The surface this binder covers is a patch of helices and neighbouring loops, with charged side chains set among hydrophobic ones. It belongs to a putative N-acetylmuramoyl-L-alanine amidase from Enterobacterales, and the binder is a 126-residue nanobody. All structures and binding outcomes here are computed predictions, and none has been measured.

Target sequence: MAHADIAPQRKDDPGPLFPWQQLAQQGIGAWPDAQRVNFYLAGRAPHTPVDTASLLELLARYGYDVKPDMTPREQRRVIMAFQMHFRPTLYNGEADAETQAIAEALLEKYGQD

Starting nanobody: QVQLQESGGGLVQAGGSLRLSCAASERIFSRKAMGWFRQGPGKEREFAAAITGILGIPYYADSVKGRFTISRDNDKNTVYLQMNSLKPDDTAVYYCAAFRYLGGPERYRADLADYWGQGTQVTVSS

This is the structural model for those sequences.
Amino acid sequence: MAHADIAPQRKDDPGPLFPWQQLAQQGIGAWPDAQRVNFYLAGRAPHTPVDTASLLELLARYGYDVKPDMTPREQRRVIMAFQMHFRPTLYNGEADAETQAIAEALLEKYGQD
Amino acid sequence: QVQLQESGGGLVQAGGSLRLSCAASERIFSRKAMGWFRQGPGKEREFAAAITGILGIPYYADSVKGRFTISRDNDKNTVYLQMNSLKPDDTAVYYCAAFRYLGGPERYRADLADYWGQGTQVTVSS
């Protein structure tokens, strides 16, 4: 399930209006637990900038296509693809605390040791 | 019980160098961020350096930046800390740590590490 639910950055991926959260509530696909996102957010404002390279490390661990020498534009595209799936309210491709917290919560819930 | 084993500590004069090693099981080491923390006399354990599991991105505390270099050898499941230009203030027990699910440098805190070694003493004389 987790590997099938990882949304690679491809040009045919569903847009941000796709109901990933509703599908996960029915047992289809992955979604982070809100309480665990809040735990990892740790009181920071959601748009607080975080280290882009460390966020990309989390996304790579989750299964997104991250390469070691990506351009800033390529990096933004990977982050945007993740946000379109898991934070569709704002998918600007910027590394922020909420995006990081979502990635951490997903890895906790679905990640392999 | 987690198996992280530090080595390479010792006594060195100021300005000298040491290389610390931390061997881990593949289960703990593979794809995980590895780090070094240190605890000086009467102080809390503090972050020194970390390296991420997949992309190999190093992070350093400001107090060691430019003097310490962290690296990892995935074939040997070992993380290294090369410590150059050592100062008396670097005197501490150095602990290896592993992190299951953490990202950036704001997360490399002692209370968030999942696995710890037993520590190796580094003493820097004047």
């Amino acid at each position: 399930m987790a590997h099938a639910d990882i949304a690679p950055q491809r040009k045919d991926d569903p847009g941000p209006l796709f109901p990933w959260q509703q599908l996960a509530q029915q047992g289809i696909g992955a979604w982070p637990d809100a309480q665990r996102v809040n735990f990892y957010l740790a009181g920071r404002a959601p748009h607080t900038p975080v280290d882009t390279a460390s966020l990309l490390e989390l996304l790579a661990r989750y299964g997104y296509d991250v390469k070691p020498d990506m351009t800033p534009r390529e990096q933004r595209r990977v982050i945007m693809a993740f946000q379109m799936h898991f934070r569709p309210t704002l998918y600007n491709g910027e590394a922020d605390a909420e995006t990081q917290a979502i990635a951490e919560a997903l890895l906790e819930k679905y990640g392999q040791d | 019980q987690v198996q992280l084993q530090e080595s390479g500590g010792g006594l060195v004069q100021a300005g000298g160098s040491l290389r610390l090693s931390c061997a881990a099981s593949e289960r703990i080491f593979s794809r995980k961020a590895m780090g070094w923390f240190r605890q000086g006399p009467g102080k809390e354990r503090e972050f020194a350096a970390a390296i991420t599991g997949i992309l190999g991105i190093p992070y350093y505390a400001d107090s060691v930046k430019g003097r310490f270099t962290i690296s990892r050898d995935n074939d040997k499941n070992t993380v290294y800390l090369q410590m150059n230009s050592l100062k008396p203030d670097d005197t501490a027990v150095y602990y290896c740590a592993a992190f299951r699910y953490l990202g950036g440098p704001e997360r490399y805190r002692a209370d968030l590490a999942d696995y710890w070694g037993q520590g190796t003493q580094v003493t820097v004389s004047s």

Numbering runs sequentially along each chain, without an antibody scheme. At the start, the binder's CDR1 loop reaches target Arg61 and Asp113, CDR2 gathers around target Glu57, and CDR3 extends to target Tyr40 and Glu104. Each design is compared with the parent sequence, the best so far.

Problem. Binder Ile57 rests against target Ala53. What does I57H do?

Solution. The design ranks about the same, and the parent sequence stays. Histidine also rests on Ala53, which suggests that this contact does not require an aliphatic side chain.

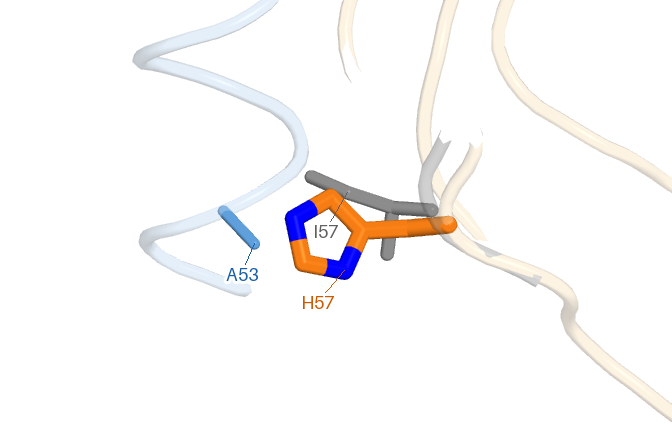
I57H beside target Ala53, with the old side chain in gray, the new in orange and target residues in blue. In every panel, a dashed line is a polar contact in that particular model; the text goes by what most predictions agree on, which may be fewer bonds.

Problem. Binder Lys32 lies near the like charge of target Arg61. Leu55 touches target Glu57 and Val66, and Tyr101 covers target Leu107 and Glu108. How does K32N/L55A/Y101N fare?

Solution. It ranks far worse, and no binding geometry is reliably predicted. Shrinking two packing side chains probably outweighs any relief of repulsion.

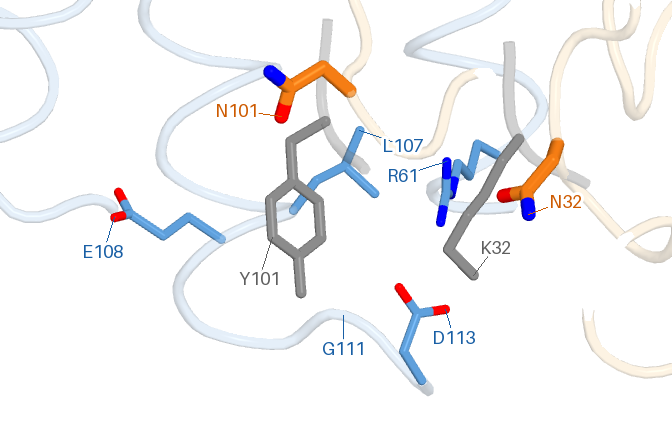
K32N and Y101N with target Arg61, Leu107, Glu108 and Asp113.

Problem. Besides packing, binder Leu55 makes a backbone hydrogen bond to target Glu57. What happens with its isomer, in L55I?

Solution. The design ranks worse, and its placement is uncertain. Isoleucine is similarly hydrophobic but branches nearer the backbone, so shape appears to matter here.

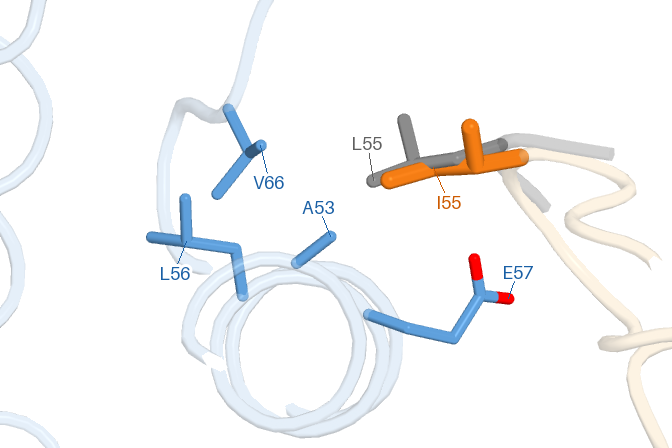
L55I with target Ala53, Leu56, Glu57 and Val66.

Problem. Binder Arg100 bonds to target Arg61 and forms a salt bridge with target Asp113. Gly104 bonds through its backbone to target Ser54, and Leu55 meets target Val66. What follows from L55M/R100V/G104E?

Solution. This combination ranks far worse and has no dependable pose. Altered packing, the lost positive charge or a less flexible CDR3 could each contribute.

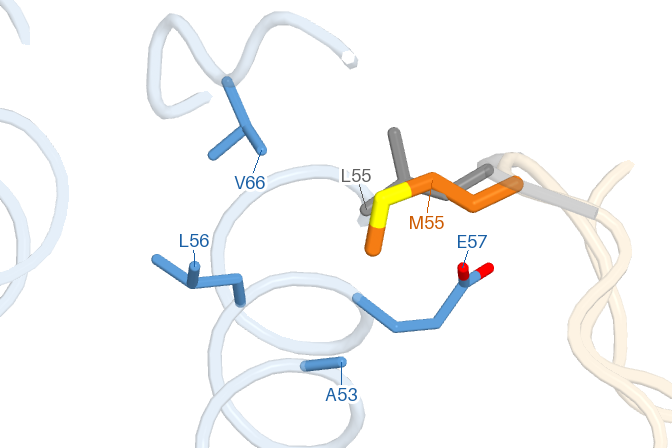
L55M with target Ala53, Leu56, Glu57 and Val66.

Problem. Binder Gly103 grazes target Ser54, Leu58 and Glu104, while Arg100 pairs with target Asp113. Where does R100H/G103P land?

Solution. It ranks worse, with contacts too uncertain to read. Histidine may not sustain the salt bridge, or proline may constrain the loop unfavorably.

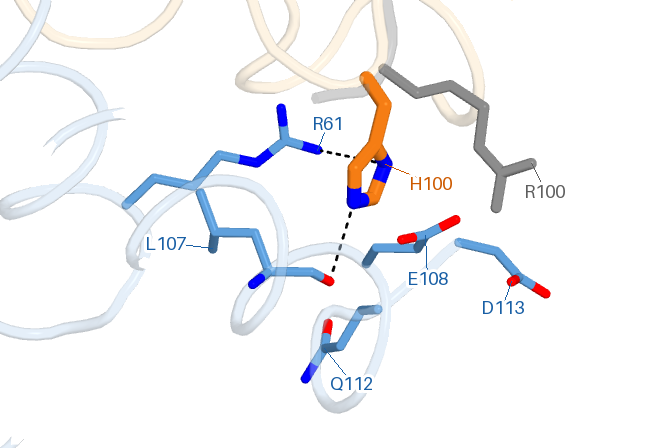
R100H with target Arg61, Gln112 and Asp113.

Problem. Binder Tyr59 hydrogen-bonds to target Asp51, and Pro105 brushes target Asp51 and Ser54. What about Y59D/P105L?

Solution. The ranking holds level, so the parent sequence remains. Leu105 lies against Asp51 and bonds to Ser54 through its backbone, while Asp59 finds no lasting partner. Binder Gly104 loses its hydrogen bond, and binder Arg27 and Glu106 lose their salt bridges. Gains and losses may cancel.

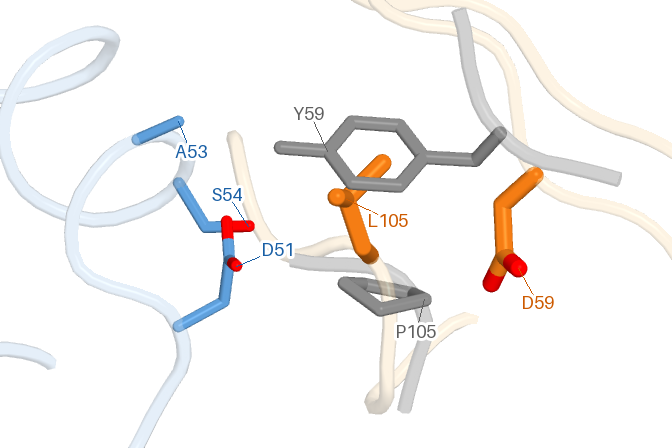
Y59D/P105L with target Asp51, Ala53 and Ser54.

Problem. Binder Gly53 bonds through its backbone to target Glu57, Ile57 sits on target Ala53, and Gly103 skims target Ser54, Leu58 and Glu104. How does G53T/I57T/G103V compare?

Solution. It ranks better and becomes the parent sequence. Thr53 keeps the backbone bond, Thr57 touches Ala53 only lightly, and Val103 settles against target Ser54, Glu57 and Leu58. Filling space along that helix is a plausible reason, though no change is tested alone.

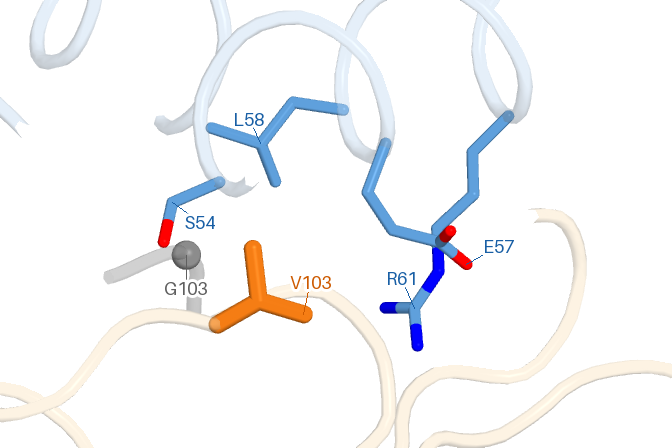
G103V with target Ser54, Glu57, Leu58 and Arg61.

Problem. Binder Leu55 now contacts target Leu56, Glu57, Val66 and Pro68. Arg107 bonds to the backbone of target Tyr40 and pairs with target Glu104. What does L55P/R107L bring?

Solution. The design ranks far worse, without a trustworthy pose. Proline lacks the backbone NH that probably bonds to Glu57, and leucine cannot form a salt bridge. Either loss could matter.

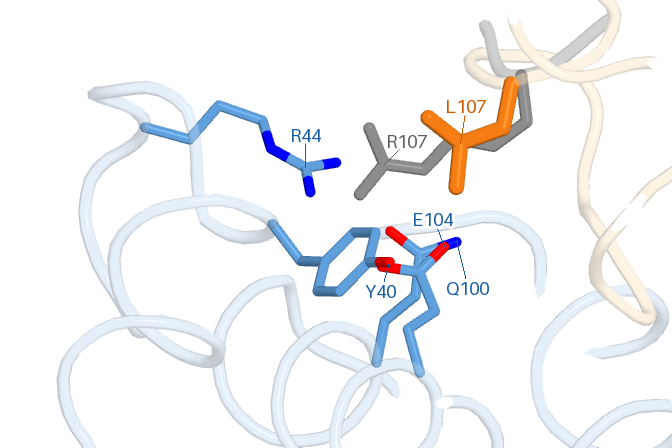
R107L laid onto the parent sequence's pose, with target Tyr40, Arg44, Gln100 and Glu104.

Problem. Binder Arg107 also sits near the positive charge of target Arg44, and Thr52 touches and hydrogen-bonds to target Glu57. What is the effect of T52R/R107E?

Solution. It ranks far worse, and the binder cannot be placed reliably. Although both new charges seem to have partners nearby, arginine may crowd Glu57, and glutamate may repel target Glu104.

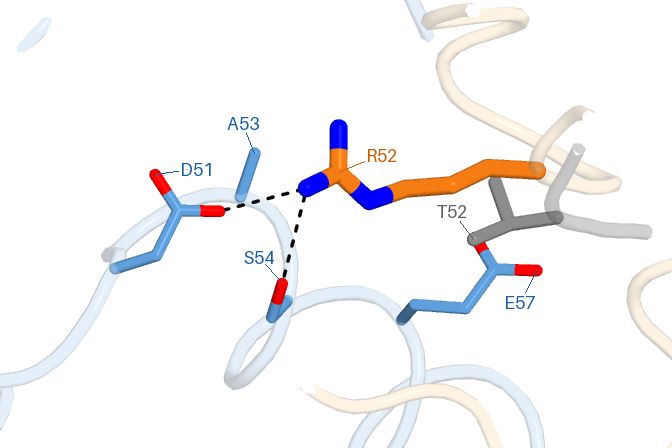
T52R with target Asp51, Ala53, Ser54 and Glu57.

Problem. Binder Ile54 lies across target Glu57, Ala60 and Arg61, with a backbone bond to Glu57. How does I54R do?

Solution. This single change ranks far worse and leaves the pose in doubt. It likely trades compact hydrophobic packing for a long, positive side chain beside Arg61.

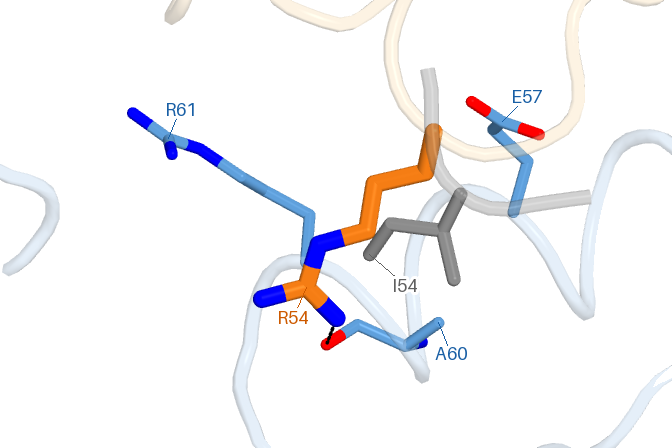
I54R with target Glu57, Ala60 and Arg61.

Problem. Binder Ala33 just reaches target Arg61, and Arg100 holds its salt bridge to target Asp113. What comes of A33N/R100K?

Solution. The pair ranks better, and both changes carry forward. Asn33 brushes target Glu57, and Lys100 has no consistent contact. These contacts do not explain the gain, but the Arg100 salt bridge appears dispensable.

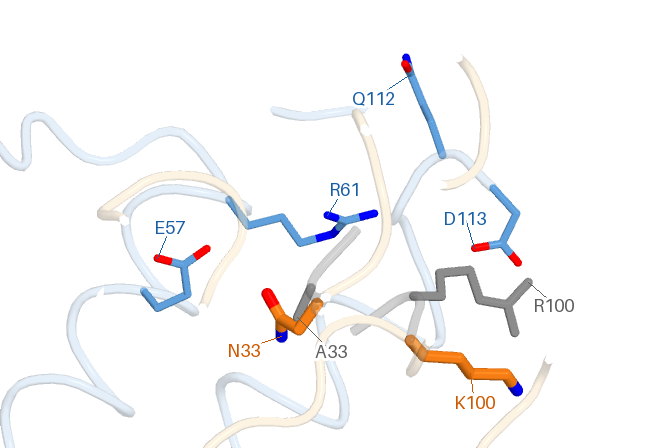
A33N/R100K with target Glu57, Arg61, Gln112 and Asp113.

Problem. Binder Leu55 nestles against target Leu56, Glu57 and Val66. How does L55N rank?

Solution. Far worse, with no clear docking. Asparagine branches where leucine does but is polar, so this spot seems to need hydrophobicity as well as shape.

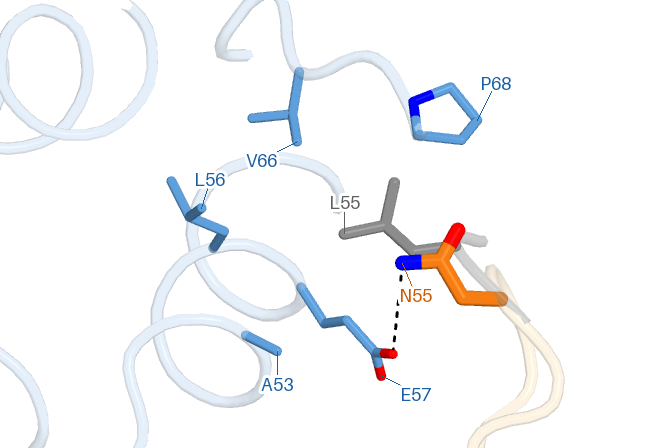
L55N with target Leu56, Glu57, Val66 and Pro68.

Problem. Binder Tyr59 leans on target Asp51 and hydrogen-bonds to it and to target Ser54. What happens with Y59S?

Solution. The design ranks much the same and is not kept. Ser59 has no stable contact and binder Val103 loses its packing, but binder Leu102, Pro105 and Glu106 gain contacts with target Leu107, Ser54 and Asp51, respectively. CDR3 may shift to compensate.

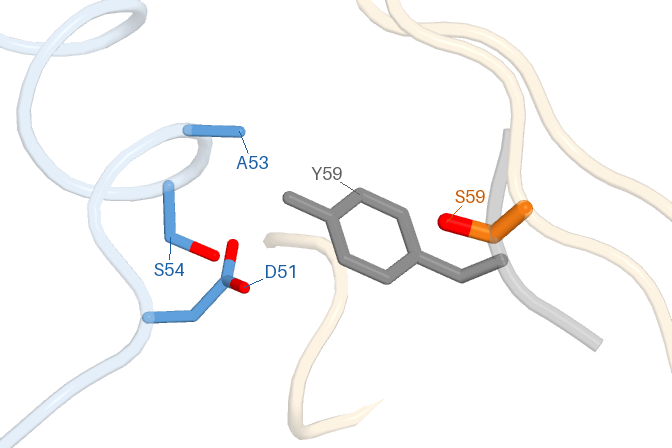
Y59S with target Asp51, Ala53 and Ser54.

Problem. Binder Arg31 bonds through its backbone to target Arg61, Leu55 adjoins target Glu57, and Tyr101 covers target Arg61, Leu107 and Glu108. Where does R31W/L55E/Y101H stand?

Solution. It ranks far worse, and its interface is unresolved. Glutamate beside Glu57 is a reasonable suspect, given the other results at position 55, but the remaining changes may share the cost.

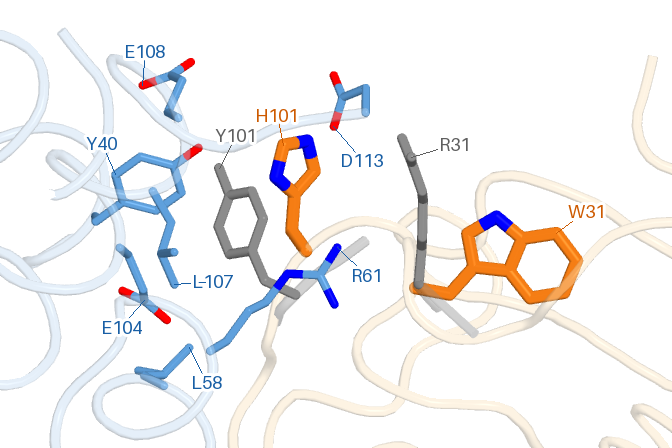
R31W and Y101H laid onto the parent sequence's pose, with target Arg61, Leu107, Glu108 and Asp113.

Problem. Binder Lys32 makes only glancing contact with target Arg61. What does K32Y do?

Solution. The design ranks better and takes over as the parent sequence. Tyr32 only skims target Asp113, but binder Lys100 now rests on Asp113 and makes a backbone bond to Arg61, while Tyr59 loses a bond to target Ser54. Removing a positive charge near Arg61 may help the neighbouring loop settle.

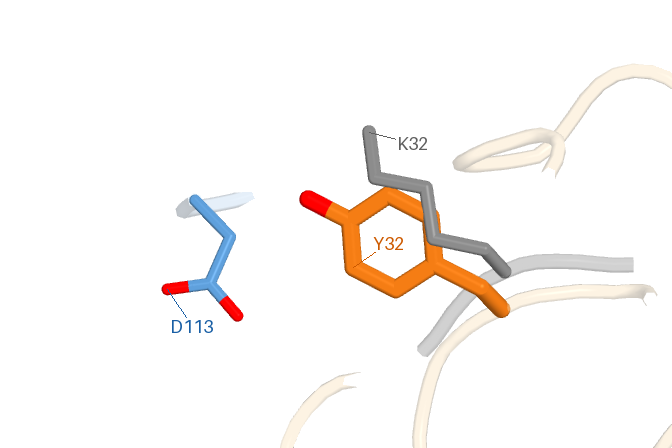
K32Y with target Asp113.

Problem. Binder Lys100 contacts target Arg61 and Asp113, and Leu102 lies against target Tyr40 and Glu104. How does K100R/L102A fare?

Solution. It ranks worse. Arg100 keeps the Arg61 bond and adds one to the backbone of target Gln112. Ala102 has no regular contact, and binder Tyr101 loses a hydrogen bond to Tyr40. Lost packing may be responsible, though the return to arginine could also count.

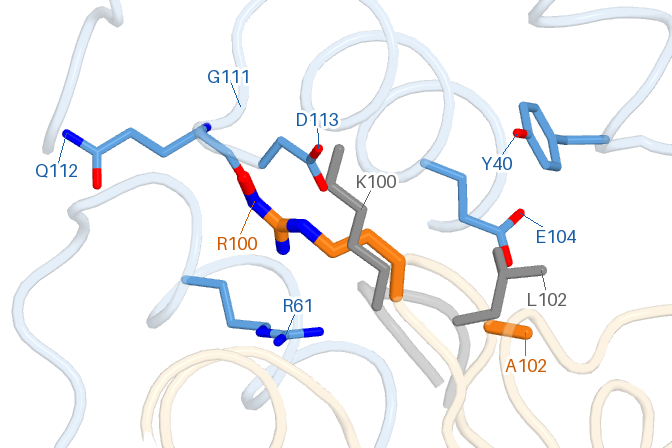
K100R/L102A with target Tyr40, Arg61, Glu104, Gln112 and Asp113.

Problem. Binder Arg27 now only brushes target Asp113. What results from R27Y?

Solution. The ranking is essentially unchanged, and the parent sequence stands. Tyr27 rests against Asp113 while binder Arg31 and Lys100 lose their packing there, apparently an even exchange.

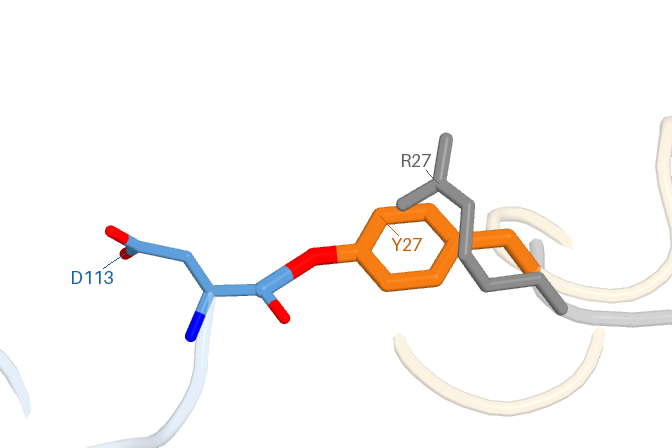
R27Y with target Asp113.

The best design overall carries K32Y/A33N/G53T/I57T/R100K/G103V. It ranks far better than the start, and its interface is predicted with confidence.

Final nanobody: QVQLQESGGGLVQAGGSLRLSCAASERIFSRYNMGWFRQGPGKEREFAAAITTILGTPYYADSVKGRFTISRDNDKNTVYLQMNSLKPDDTAVYYCAAFKYLVGPERYRADLADYWGQGTQVTVSS

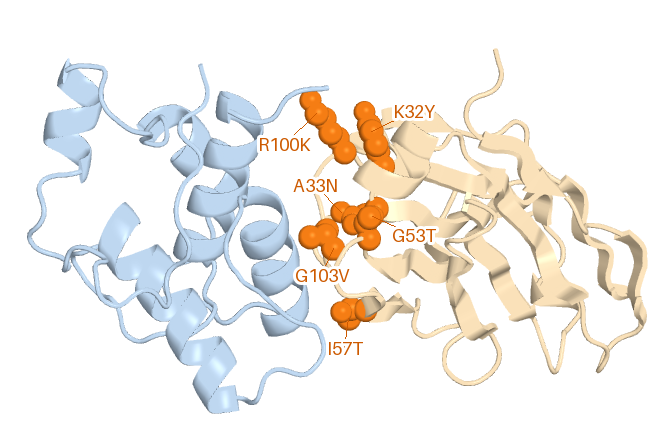
The final complex, with the target in pale blue, the binder in pale orange and side chains that differ from the start as orange spheres.

The predictions favor a binder whose CDR2 surrounds target Glu57, with a small hydrogen-bonding side chain at 52, backbone bonds from 53 through 55, a hydrophobic isoleucine at 54 and leucine specifically at 55. In CDR3 they favor packing from Tyr101, Leu102 and Val103, with Glu106 and Arg107 facing target Arg44 and Glu104, although this rests on modelled contacts and combined changes. Tyrosine is preferred to lysine at binder position 32, while 27, 57 and 59 tolerate the substitutions tried.

The predictions disfavor arginine at 54 and polar or differently branched side chains at 55. Less certainly, they also argue against a bulky residue at 52, smaller ones at 101 and 102, and loss of the positive charge at 107.